Biochemist: Which surface of the target does this nanobody cover? These are the starting sequences.

Target, an HNH domain-containing protein from the Parcubacteria group: MKLCKYCSQYYPESDFGVALSTPDKIYRRLKCRFCYGKTKKALVEKYQKILDGYKIKSGCIKCGTKDHRILDFHHTGNDKEFSIGSARYNHFGIERVKKEIGKCVVVCANCHRIIHYGQVWHHDQRFQKLPKIAKRGIV

Nanobody: QVQLVESGGGLVQPGGRLRLSCAASGFESPPPLTQWYRQSPGTERELVAAIYRDGKYTDYGDSVKGRFTISRDNAKTTVYLEMNSLKPEDTATYYCSAWPNVQQYWGRGTQVTVSS

Structural biologist: It covers a patch of helices, strands and loops, including the target's Ser58, Thr76 and Val105. Numbering is sequential along each chain, with no antibody scheme. Every structure and change in binding here is computed rather than measured.

Biochemist: The first step makes P32S, Y52T, V102R and Q103Y. Pro32 in CDR1 meets the target's Lys103 to Val105, its backbone hydrogen-bonding to Thr76. Tyr52 in CDR2 touches target Thr76; in CDR3, Val102 touches target Tyr54, Ser58 and Val106, and Gln103 target Lys57. Any binding penalty?

Structural biologist: Yes, a large predicted penalty, with no reliable pose. Disturbing all three loops may be too much.

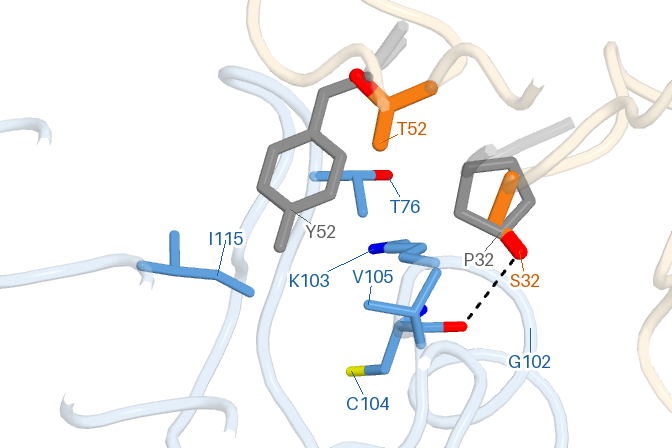
P32S and Y52T near target Thr76 and Val105, with old side chains gray, new ones orange and target residues blue. These views use one predicted model apiece and draw its polar contacts as dashes; the description keeps to bonds found in a majority of the models.

Biochemist: Next come L33F, Y52F, D54G and K56R. Leu33 touches target Val105, and Tyr52 target Thr76. Asp54 lies against target Thr76 and Gly77, bonding to Thr76 backbone to backbone; Lys56 has no steady partner. Are these deleterious?

Structural biologist: Yes, severely, by prediction. No placement is convincing. Glycine could loosen CDR2, but that edit isn't isolated.

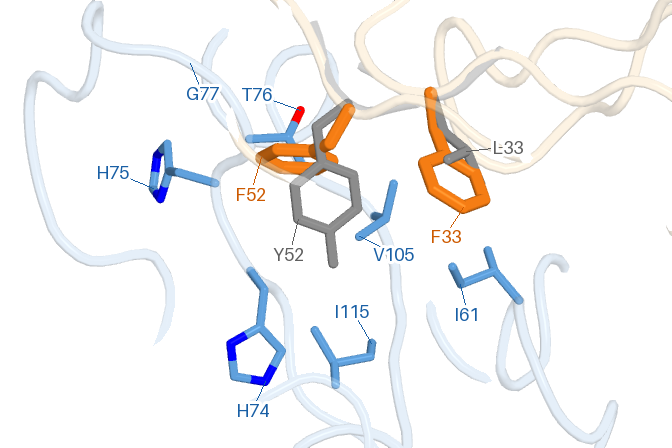
Y52F and L33F overlaid on the earlier pose, near target Thr76 and Val105.

Biochemist: L33I and D54S alter those same contacts, while R53N replaces an arginine that touches target Thr76 and Lys103 and forms a salt bridge with Asp79. Is affinity better?

Structural biologist: No, predicted affinity is far poorer and the pose uncertain. Neutral asparagine cannot make that salt bridge, which may contribute.

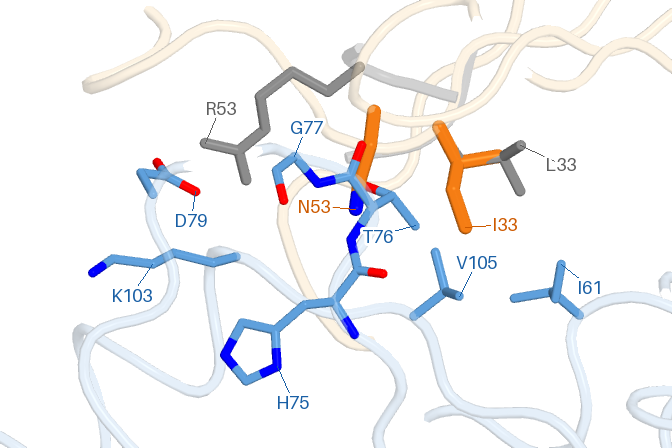
R53N and L33I overlaid on the earlier pose, near target Asp79 and Val105.

Biochemist: Consider T34N, Y52L, W99R and V102G. Thr34 has no steady contact, Tyr52 meets target Thr76, Trp99 target Ser58 and Ile61, and Val102 the patch around target Tyr54. Does it attach better?

Structural biologist: No, less well in the model, and the pose shifts. Leu52 adds target Val105, and Arg53 hydrogen-bonds to target Thr76. But Arg99 trades packing for a hydrogen bond to target Ser58's backbone, Gly102 only grazes the target, and Pro32 loses its hydrogen bond. Lost nonpolar contact probably outweighs the gains.

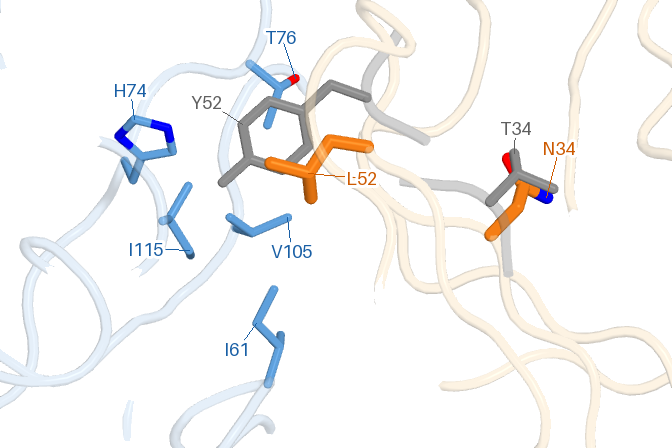
Y52L and T34N near target Thr76 and Val105.

Biochemist: Any penalty from L33I, R53D and V102I, at the contacts with target Val105, Asp79 and Tyr54 respectively?

Structural biologist: Yes, a heavy one is predicted, without a dependable pose. The binder's new aspartate could repel target Asp79.

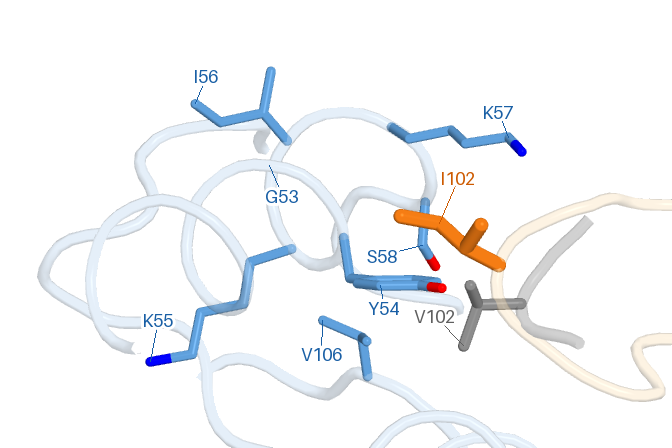
V102I overlaid on the earlier pose, near target Tyr54, Ser58 and Val106.

Biochemist: P32N, R53E and V102A replace residues facing target Thr76, Asp79 and Tyr54, and K56T one with no steady partner. Are they deleterious?

Structural biologist: Yes, strongly, the prediction says, and docking is unresolved. Charge reversal opposite target Asp79 is again a suspect.

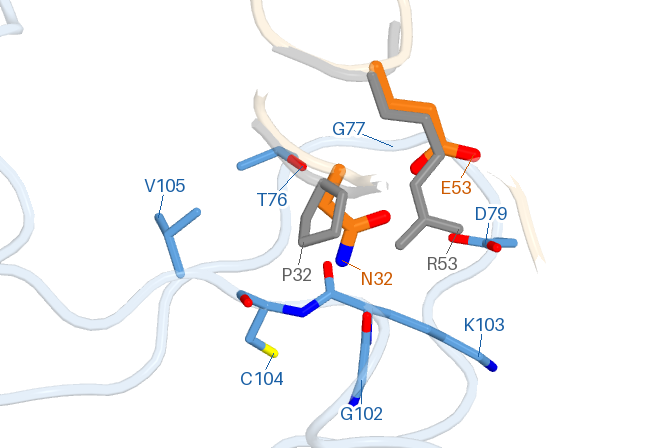
P32N and R53E overlaid on the earlier pose, near target Thr76 and Asp79.

Biochemist: Do L33Y, D54Q and W99M improve affinity? The old residues touch target Val105, Thr76 and Ile61, respectively.

Structural biologist: No, computed affinity is far poorer, with no trustworthy pose. Glutamine may fit the target loop badly, and methionine lacks tryptophan's broad face.

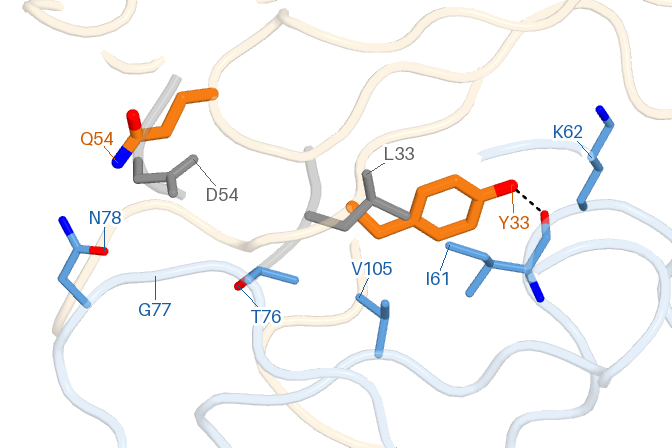
L33Y and D54Q near target Ile61, Thr76 and Val105.

Biochemist: Take E28T, P32N, L33Y and V102G. Glu28 has no steady contact, Pro32 and Leu33 share target Val105, and Val102 meets target Val106. Does it attach better?

Structural biologist: No, it is expected to attach far less well, and no pose stands out. Glycine strips a side chain from CDR3, though blame can't be assigned.

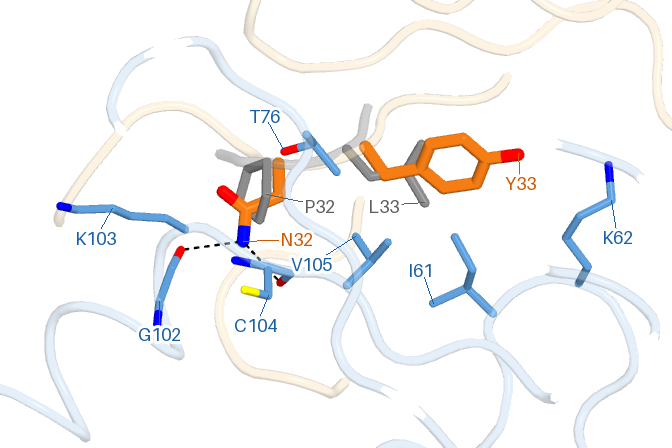
P32N and L33Y near target Thr76 and Val105.

Biochemist: P32S, L33F and V102T revisit those three contacts, and Y57P replaces a tyrosine that just brushes target Lys62. Any penalty?

Structural biologist: Yes, a plain predicted penalty. With the placement doubtful, contacts can't explain it.

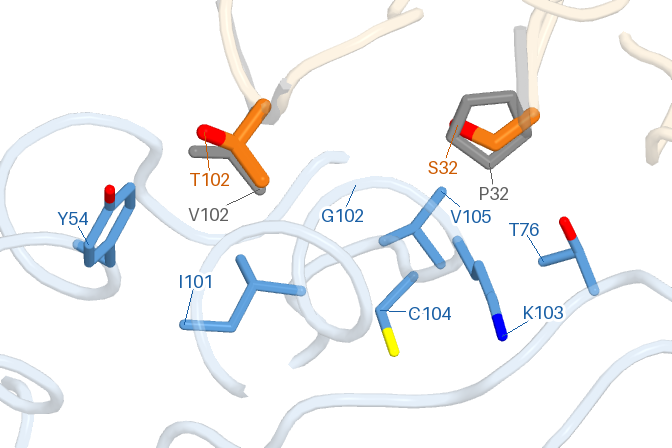
P32S and V102T overlaid on the earlier pose, near target Tyr54 and Val105.

Biochemist: Are P32N, D54T and W99V deleterious? Pro32 and Asp54 both bond to target Thr76, and Trp99 covers target Ser58 and Ile61.

Structural biologist: Yes, very, as modelled, with no credible pose, so the starting design remains the best so far. Valine may be too small to replace tryptophan.

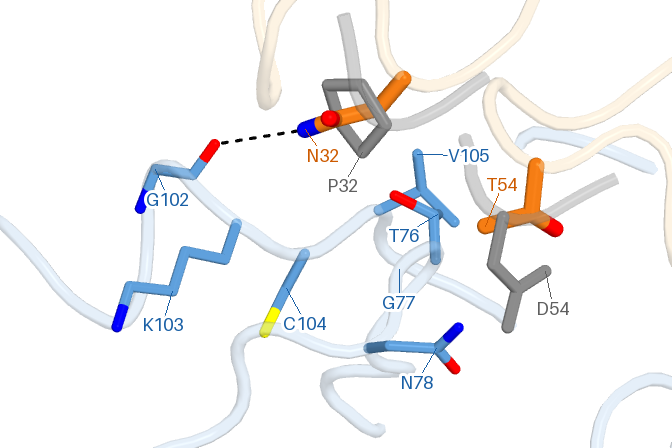
P32N and D54T near target Thr76 and Gly77.

Biochemist: Now L33Y, Y52M, D59E and V102N. Leu33 touches target Val105, Tyr52 target Thr76, and Val102 target Tyr54, Ser58 and Val106; Asp59 forms a salt bridge with target Lys62. Does affinity improve?

Structural biologist: Yes, predicted affinity is better, and all four edits carry forward. In a shifted pose, Tyr33 adds target Ile61, Met52 adds target His74 and Ile115, Glu59 keeps the salt bridge, and Asn102 hydrogen-bonds to target Cys104's backbone. Flexible methionine and the larger ring plausibly cover more nonpolar surface. L33Y also appeared in losing variants, so credit belongs to the combination.

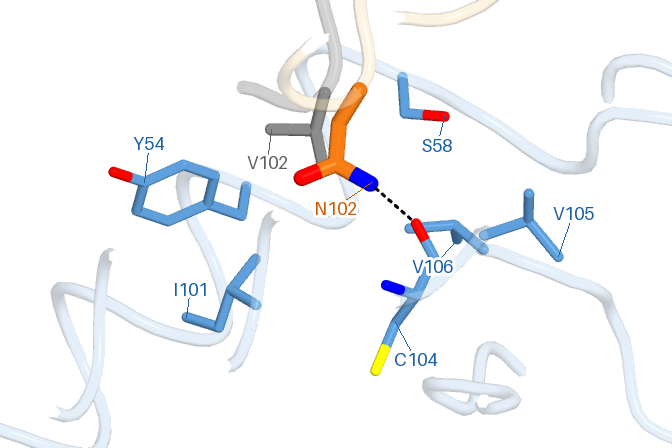
V102N near target Tyr54, Cys104 and Val106.

Biochemist: On that design come Y33K, D54G and T58L. Tyr33 touches target Ile61 and Val105, Asp54 holds target Thr76, and Thr58 has no steady partner. Does it attach better?

Structural biologist: No, far less well by prediction, and the pose becomes unreliable. Lysine's charge probably suits that nonpolar patch poorly, and glycine may again loosen CDR2.

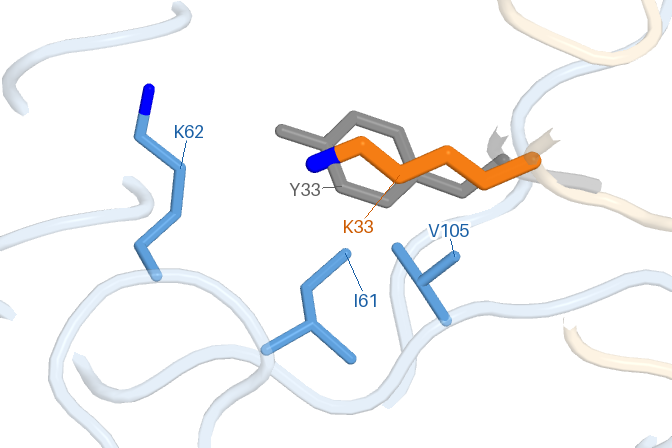
Y33K near target Ile61, Lys62 and Val105.

Biochemist: Any penalty from P32N, T58I and P100T? Pro32 meets target Thr76, Cys104 and Val105; Thr58 and Pro100 have no steady contacts.

Structural biologist: None; it's a predicted bonus, and this becomes the best design so far. Asn32 hydrogen-bonds to target Thr76 and the backbones of Gly102 and Cys104. Arg53 swaps its hold on target Lys103 for a hydrogen bond to Thr76, while Tyr33 loses target Val105. Asparagine's amide seems suited to exposed backbone, but P32N featured in earlier losses, and Ile58 and Thr100 could act indirectly despite lacking steady contacts.

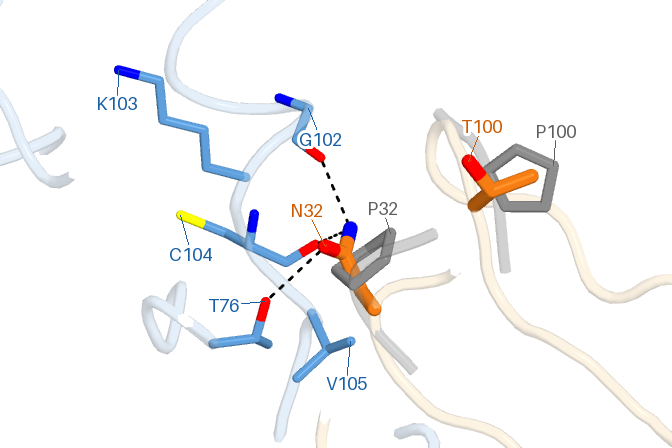
P32N and P100T, with target Thr76, Gly102 and Cys104.

Biochemist: Are R53N, D54N and K56I deleterious? Arg53 holds target Thr76 and Asp79, Asp54 meets target Thr76 and Gly77, and Lys56 now bonds backbone to backbone with target Val120.

Structural biologist: Yes, deleterious in the prediction. Both asparagines hydrogen-bond to the target's Thr76 loop, and Ile56 touches target Gln119 and His123. But the Asp79 salt bridge and Val120 bond are gone, and the new contacts apparently don't compensate.

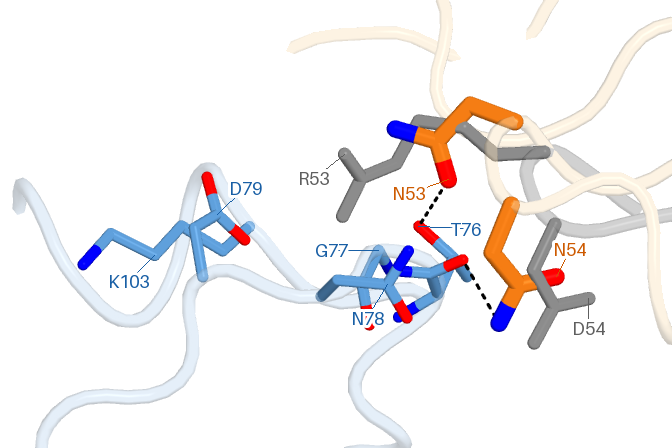
D54N and R53N near target Thr76, Gly77 and Asp79.

Biochemist: Do Y33F, D54Y and Y57L beat the best design so far on affinity? Tyr33 touches target Ile61, Asp54 target Thr76, and Tyr57 now target Ile115 and Gly118.

Structural biologist: No, modelled affinity is far poorer, without a settled pose. Tyrosine may crowd the target loop, while leucine offers less surface than the ring it replaces.

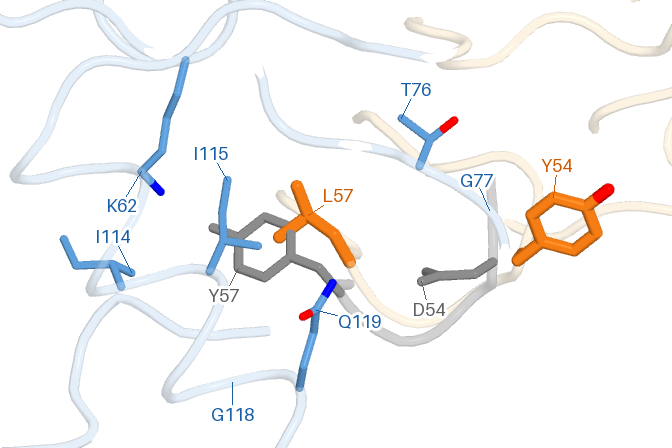
D54Y and Y57L near target Thr76, Ile115 and Gly118.

Biochemist: N32V, Y57Q and E59R replace the hydrogen bonds around target Thr76, the ring against target Ile115 and the salt bridge to target Lys62. Does it attach better?

Structural biologist: No, far less well in the calculation, and its position is unclear. Valine's side chain cannot hydrogen-bond, and arginine could repel target Lys62.

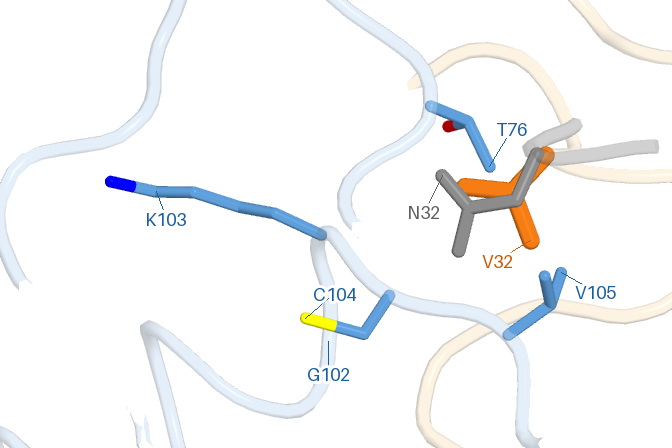
N32V near target Thr76, Gly102 and Cys104.

Biochemist: Which design is best overall?

Structural biologist: The one from step thirteen, carrying P32N, L33Y, Y52M, T58I, D59E, P100T and V102N. It is predicted to bind far better than the start, with moderate confidence in the interface.

Final sequence: QVQLVESGGGLVQPGGRLRLSCAASGFESPPNYTQWYRQSPGTERELVAAIMRDGKYIEYGDSVKGRFTISRDNAKTTVYLEMNSLKPEDTATYYCSAWTNNQQYWGRGTQVTVSS

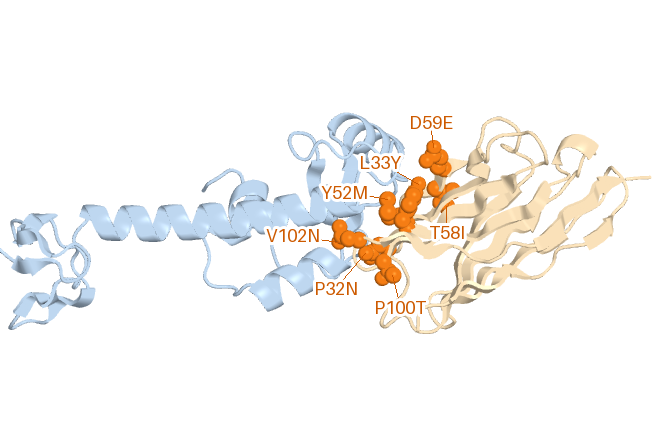
The final complex, with the target pale blue, the binder pale orange and side chains that differ from the start as orange spheres.

Biochemist: What does this target want from a binder?

Structural biologist: The predictions favor hydrogen bonds around target Thr76, from the binder's Asn32, Arg53 and Asp54's backbone, plus complementary charges: Arg53 for target Asp79 and Glu59 for target Lys62. They favor broad aromatic or flexible nonpolar side chains nearby, with Tyr33 and Trp99 on target Ile61, and Met52 and Tyr57 on target Ile115. The binder's Asn102 and Gln103 meet target Tyr54 and Lys57.

They disfavor reversing either salt-bridge charge or putting charge against target Ile61. Every variant replacing the binder's Arg53, Asp54, Tyr57 or Trp99 fared worse, though edits always came in groups, so each residue's role remains an inference.